The binder covered a largely hydrophobic surface on the chemotaxis protein CheW from Halomonas, where aromatic and aliphatic side chains from several strands lay beside a short helix bearing an arginine.

The target sequence was: MPTVALVAFSTGHYRYALEASQVRRLTLHADVERVIRAAALLGLPDNDAPPDRWLTLSDAQGVWQLGVGGSVELIEWPASALYPLPALVKARALAPLCGVAMQGARAELWLLDAERLTGPTAPATDT

The starting 65-residue minibinder was: MKILPLPVIVELLSQGEGTLSFKDKEGNEYEIKVSKEDLKNKEETKKEFREHFKELGYDVEFIDR

Co-folded model of the target and the binder:
């Protein structure tokens, strides 16, 4: 049974996941200049709690880090339980969603596609 | 066959402050949040939803006021 490794985290009322292959590192603290909290990236209600972990991702501008709260877990999920978004849902849902990880009839994780995420613009450099 | 349950589809689609209501063939009722633009084009939006739900194996009937 093939599986996909997922990095799961909570933001707002939902659990989200990225494919582990798209996450370069998981750290306790931010250590790059381009950082953003998951709630801000996803346009969700403000969350003042500091992130528990930082996920290192890449885009065309280089590395950036996503600050996530809640328990961050590495989970092997059956590929057969990963559902792509139907066309109507894909056109109307949050732009970075690409699928749902199902457990029985329940949606357990909203899948994000890191290739559809763009980190923040780097702050001005001081010397 | 990878078919998402109708409640999951409704949850994924519920984005915005407007509301459309519909029922499935068993008579279960659902509410889906939609954008202001969807409400401006209400009949076209309902048609789009019906077509896509039917592609997913669901016959739905929208409930107008």
């Amino acid at each position: 049974m093939p599986t996909v490794a997922l990095v799961a985290f909570s933001t707002g009322h939902y659990r989200y996941a990225l494919e582990a292959s798209q996450v370069r590192r998981l750290t306790l603290h931010a250590d790059v200049e381009r950082v953003i909290r998951a709630a801000a990236l996803l346009g969700l209600p403000d969350n003042d709690a500091p992130p528990d972990r930082w996920l290192t991702l890449s885009d065309a501008q280089g590395v950036w880090q996503l600050g996530v709260g809640g328990s961050v877990e590495l989970i092997e999920w059956p590929a057969s339980a990963l559902y792509p978004l139907p066309a109507l849902v894909k056109a109307r849902a949050l732009a970075p969603l690409c699928g749902v990880a199902m457990q029985g009839a329940r949606a357990e994780l909203w899948l994000l596609d890191a290739e559809r995420l763009t980190g923040p613009t780097a702050p001005a450099t001081d010397t | 066959m990878k078919i998402l349950p109708l409640p999951v589809i409704v949850e994924l689609l519920s984005q915005g402050e407007g509301t459309l209501s519909f029922k499935d063939k068993e008579g279960n009722e659902y509410e889906i949040k939609v954008s202001k633009e969807d409400l401006k084009n209400k009949e076209e939006t309902k048609k789009e939803f019906r077509e896509h739900f039917k592609e997913l194996g669901y016959d739905v009937e929208f409930i107008d006021r």

The binder's N-terminal loop lay across target Y83, P86 and M102, and its first helix met a patch including target Y14, V89, V100 and W110. Its third helix covered target P86, L88 and R92, and binder D38 and E48 formed salt bridges with that arginine.

Structures and outcomes alike were computed rather than measured, with each change judged from its predicted interface. Each design was built on and compared with the best so far, called the baseline, and substitutions always refer to the binder.

In the K2Y/E11W variant, predicted recognition of the target was poorer than in the baseline. Binder K2 had rested on target Y83, while E11, in the first helix, had hydrogen-bonded to target Y14 and lain against Y14 and W110. The variant could not be placed reliably. Trading a carboxylate for a bulky indole may have cost the hydrogen bond, though K2Y could also have contributed.

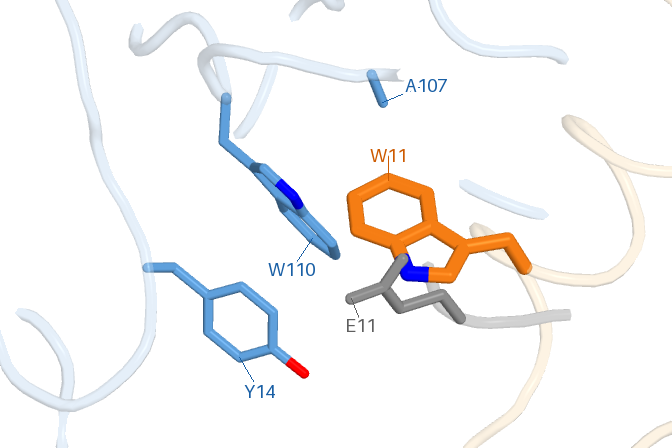
E11W is shown near target Y14, A107 and W110, with the old side chain gray, the new one orange and target residues blue. In every panel, a dashed line is a polar contact in that particular model; the text goes by what most predictions agree on, which may be fewer bonds.

What I3R/L4Y did to predicted binding was reduce it. In the binder's N-terminal loop, I3 had only grazed target Y83, whereas L4 had nestled among target Y83, P86 and M102. No dependable pose emerged. Tyrosine may have been too large for that space, or the new charge next door may have disturbed the loop.

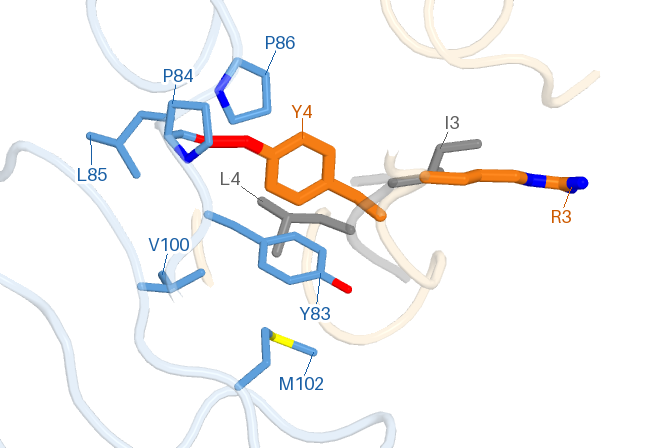
L4Y and I3R are shown with target Y83, P86, V100 and M102.

In this binder, I3D/F49K/H52M reduced predicted binding. On the binder's third helix, F49 had contacted target L88 and R92, and H52 had also met target L88. The new contacts were uncertain, but lysine would have replaced an aromatic face with a positive charge beside the target's arginine, a plausible penalty among several changes.

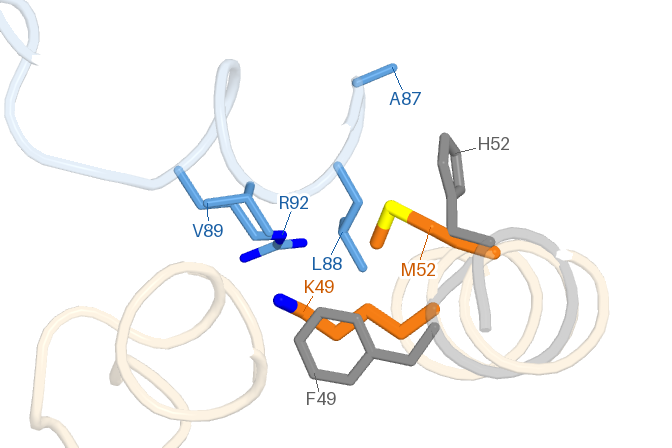
H52M and F49K are overlaid on the baseline pose beside target A87, L88, V89 and R92.

I3K/G16T/E48Q appeared detrimental to modelled binding. Binder loop residues I3 and G16 had made little or no contact, but E48, in the third helix, had leaned on target L88 and paired with target R92. The variant found no convincing position. Glutamine has roughly the shape of glutamate without its charge, so losing the salt bridge was one possible cause, and reduced loop flexibility without the glycine was another.

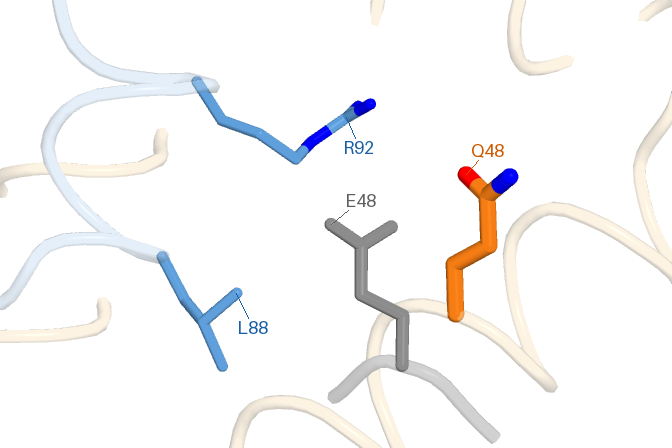
E48Q is shown with target L88 and R92.

The K2L/V8E/F49E variant showed poorer predicted binding. Binder K2 had touched target Y83, binder V8 in the first helix had met target A107, and binder F49 had covered target L88 and R92. Although the new arrangement was unresolved, two hydrophobic contact residues had become carboxylates, which are costly to remove from water.

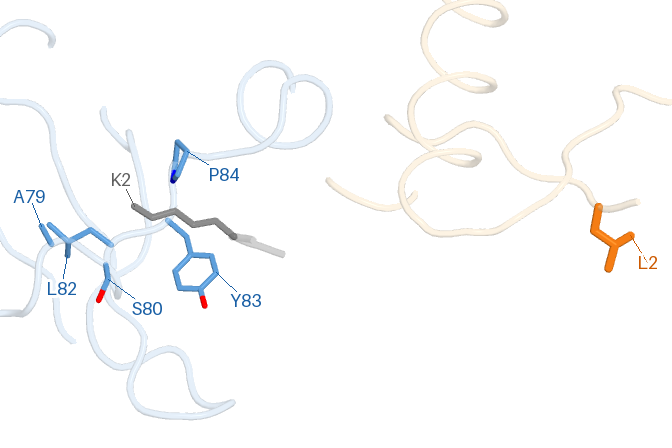
K2L is overlaid on the baseline pose near target S80, L82 and Y83.

For L12H/F49E, the predicted binding verdict was unfavorable. Binder L12 had reached from the first helix into a cluster of target L85, V89, V100 and W110. No trustworthy pose remained. Polar histidine probably suited this oily site poorly, but F49E had again removed the ring beside target L88 and R92, so the blame could not be divided.

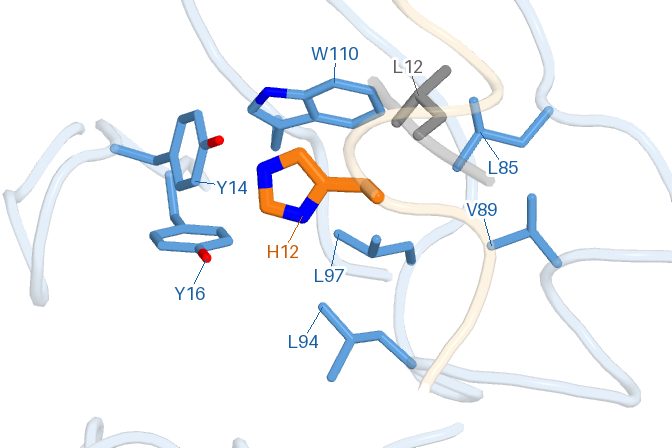
L12H is shown among target L85, V89, L97 and W110.

In the S14N/K23R/E31S variant, predicted recognition was about equal to that of the baseline. These binder positions, one in a loop and two in strands, made no lasting target contact before or after, which probably explained the tolerance. Elsewhere, binder Q15 gained packing and a hydrogen bond to the backbone at target L94, binder L4 exchanged target P86 for V100, and binder P5 lost target A105. The starting design remained the baseline.

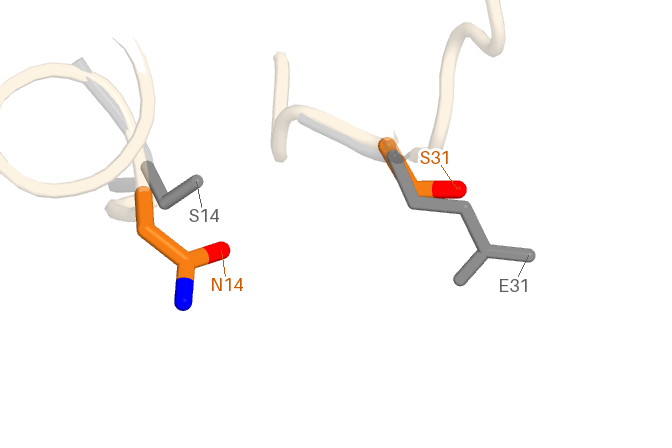
S14N and E31S are shown, with no target residue close enough to be drawn.

What L12I/L13K/D38P did to computed binding was weaken it. Binder L12 had occupied the hydrophobic cluster, and L13, in the following loop, had lain on target L88, V89 and R92. Binder D38, in the second helix, had paired with the same arginine. The variant's placement was unreliable. Altered branching at position 12, a lysine near the arginine, or a helix-straining proline in place of an acid could each have hurt.

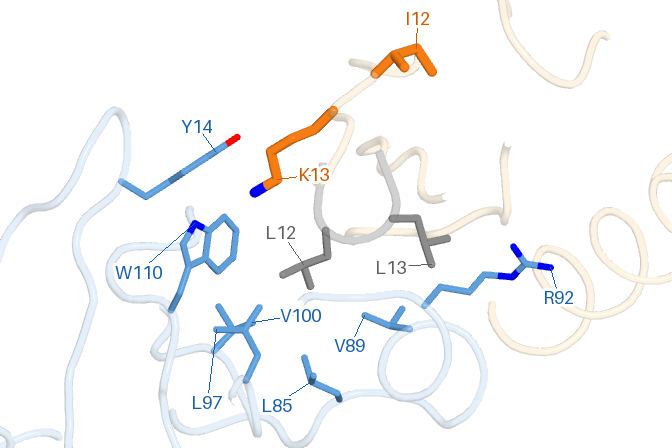
L12I and L13K are overlaid on the baseline pose with target V89, R92, V100 and W110.

In this binder, I3K/L4I/P5V lowered expected binding. Binder L4 and P5 had together covered target Y83, P86, M102 and A105, and no clear replacement contacts emerged. Both positions stayed hydrophobic, so the cause may have been their shape, the loss of proline's backbone restraint, or the lysine at position 3.

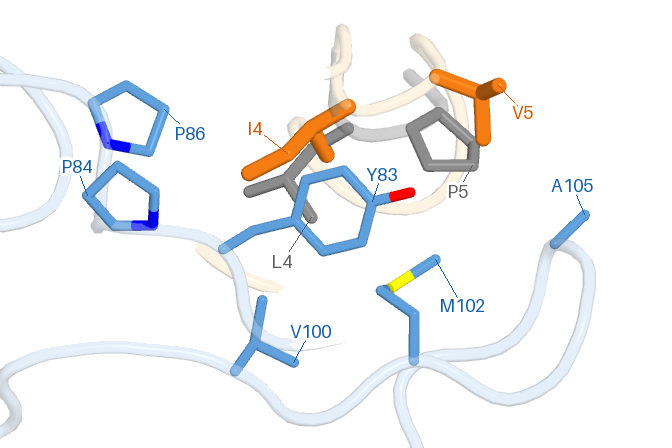
L4I and P5V are shown with target Y83, P86, M102 and A105.

P5M/V8W/H52Y appeared detrimental to predicted binding. Binder P5 and V8 had fitted compact side chains against target M102, A105 and A107, while binder H52 had met target L88. All three substitutions added bulk, which suggested crowding, although there was no reliable pose to confirm it.

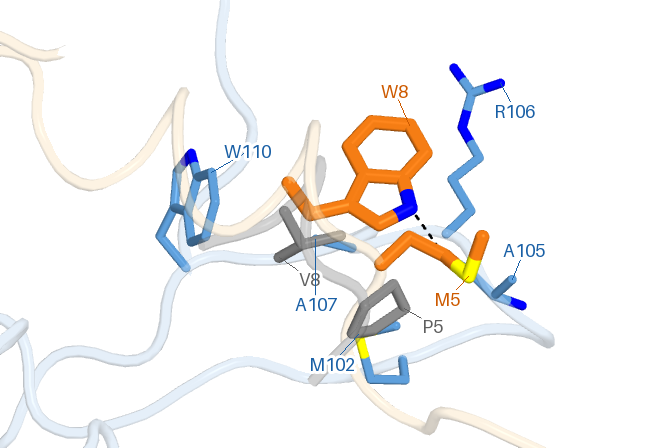
V8W and P5M are shown near target M102, A105, A107 and W110.

The L4P/Q15R variant showed better predicted binding and became the baseline. Binder P4 kept the contacts with target Y83 and P86 but gave up M102. In the loop after the first helix, binder Q15 had merely brushed target R92, whereas R15 lay along target A93 and L94. Binder K2 also gained a hydrogen bond to the backbone of target S80, and binder F49 lost target L88. Proline may have stiffened the N-terminal loop, and arginine's long side chain may have extended the interface, but neither was tested alone.

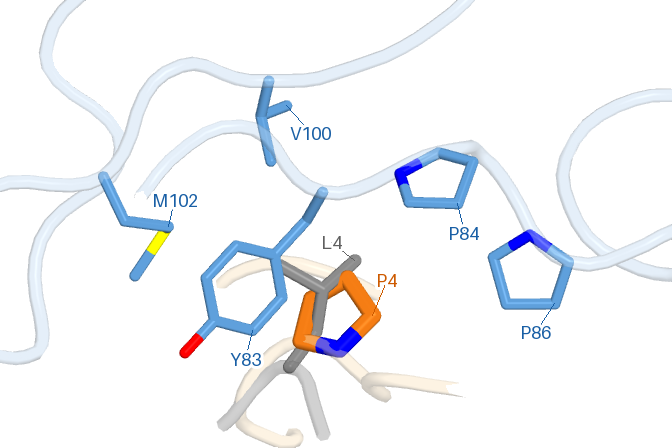
L4P is shown with target Y83, P86, V100 and M102.

For K2A/K40E/F49W, the computed binding verdict was unfavorable. Binder K2 had rested on target Y83 and hydrogen-bonded to the backbone of target S80 and L82, while binder F49 had contacted target R92. Binder K40, in the second helix, had no stable partner on the target. The variant could not be positioned with confidence, and the old contacts did not reveal which substitution mattered.

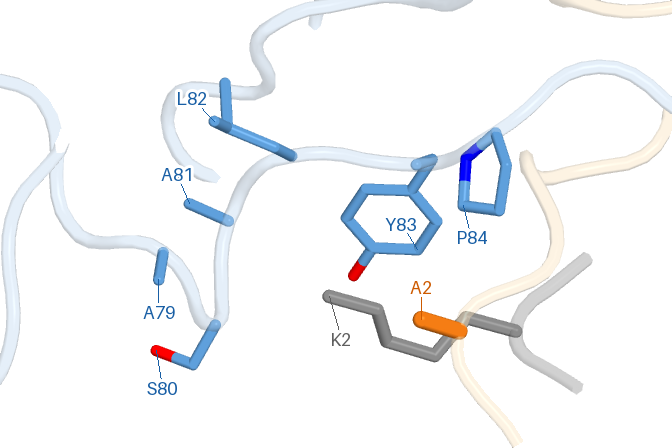
K2A is shown beside target S80, L82, Y83 and P84.

In the K2A/V10S/F49W variant, predicted recognition was greatly improved over the baseline, and all three substitutions were carried forward. Binder A2 still touched target Y83 but lacked the lysine's hydrogen bonds. Binder W49 spread over target L88, V89 and R92, plausibly because a broad indole can cover both aliphatic side chains and an arginine. Binder R15 gained a hydrogen bond to the backbone of target G43, and binder E48 and H52 gained contact with target L88 and P86, respectively. Binder L13 lost target V89.

The preceding design had also contained K2A/F49W, so that pair did not guarantee a gain. The difference lay in keeping binder K40, introducing V10S in the first helix, or both. Position 10 made no persistent target contact as either valine or serine, so direct contacts did not explain the contrast.

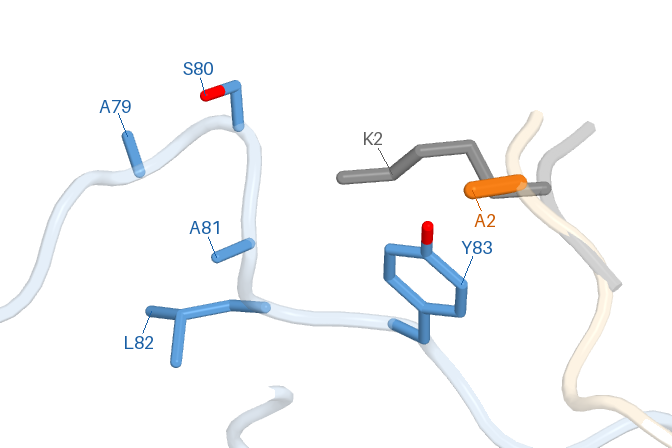
K2A is shown with target A79, S80, A81, L82 and Y83.

What D38T/H52Q did to predicted binding was reduce it sharply. Binder D38 by now only skimmed target R92, but binder H52 had lain against target P86, A87 and L88 and hydrogen-bonded to the backbone of L88. The variant had no credible pose. Losing the well-seated histidine ring seemed the likelier cause, though threonine might also have unsettled the second helix.

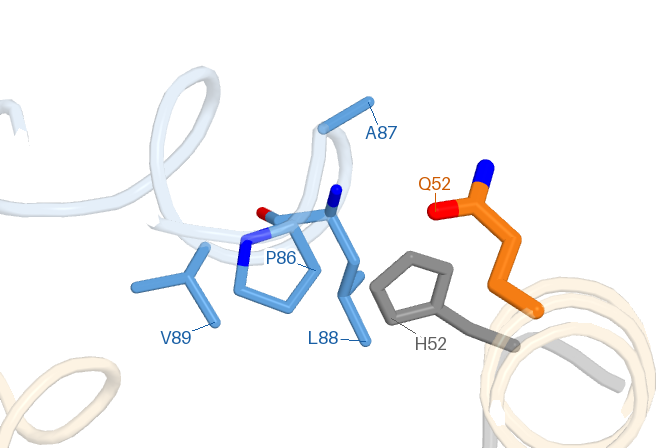
H52Q is shown with target P86, A87, L88 and V89.

In this binder, V8F/E48Y greatly reduced modelled binding. Binder V8 had fitted among target V100, M102 and A107, and binder E48 had touched target L88 while forming its salt bridge with target R92. New contacts could not be assigned. Phenylalanine may have overfilled a valine-sized space, and tyrosine could not have supplied the negative charge.

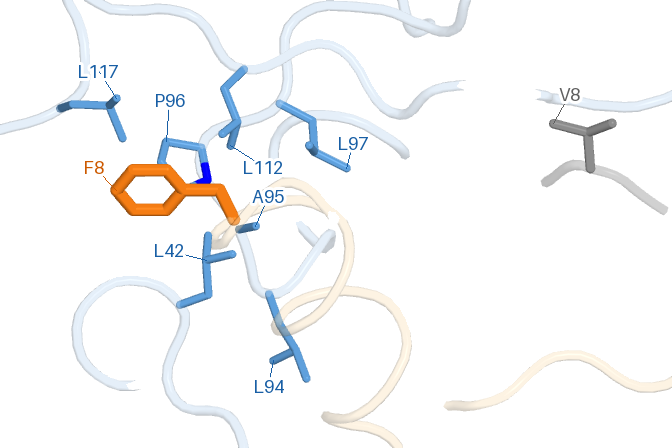
V8F is overlaid on the baseline pose, with target L42, L94, P96 and L97 drawn.

I3T/S14V appeared strongly detrimental to predicted binding. Binder T3 grazed target Y83 just as isoleucine had, while binder V14 lacked the serine's faint contact with target Y14. Next door, binder R15 lost its hydrogen bond to the backbone of target G43. Valine may have reshaped that loop, but such modest contact changes did not fully explain so large a drop.

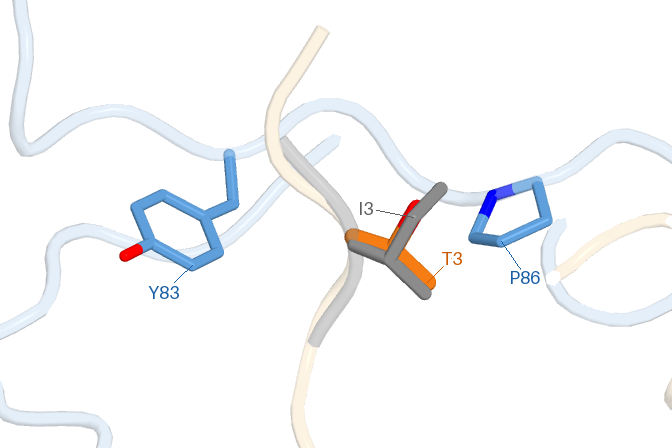
I3T is shown near target Y83 and P86.

The best design overall carried K2A/L4P/V10S/Q15R/F49W. It had a confidently modelled interface and was predicted to bind far better than the start.

Its sequence was: MAIPPLPVISELLSRGEGTLSFKDKEGNEYEIKVSKEDLKNKEETKKEWREHFKELGYDVEFIDR

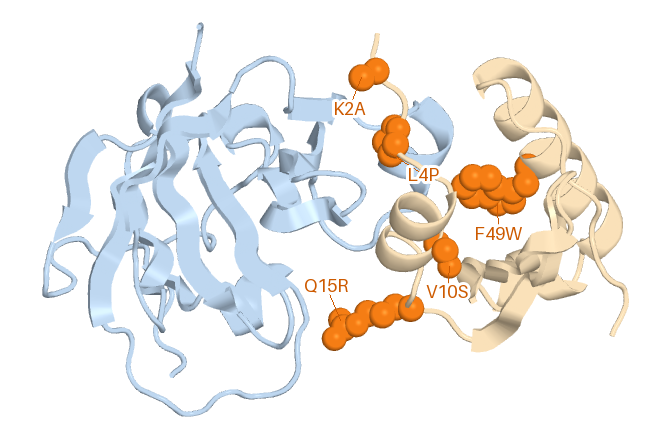
The whole final complex is shown with the target pale blue, the binder pale orange and the side chains that differ from the start as orange spheres.

The predictions favored compact nonpolar side chains on the target's hydrophobic face: binder A2, P4 and P5 over target Y83, P86 and M102, a valine at position 8 beside target A107, and a leucine at 12 against target V89, V100 and W110. Binder I9, E11 and L13 extended this coverage at target V89, Y14 and R92, respectively, and an arginine at 15 reached target L94 and the backbone of G43. Around target L88 and R92, they favored an acid at binder position 48, a broad aromatic at 49 (tryptophan, when accompanied by S10 and K40) and a histidine at 52, with binder L56 covering target P86.

Because substitutions always came in groups, what to avoid remained an inference. The predictions disfavored designs with bulk or charge at binder position 8, polar replacements at 12 or 13, charge at 49, or the loss of E48 or H52. Every design that replaced binder I3 also fared worse, so even a residue with little target contact could not be assumed free to change.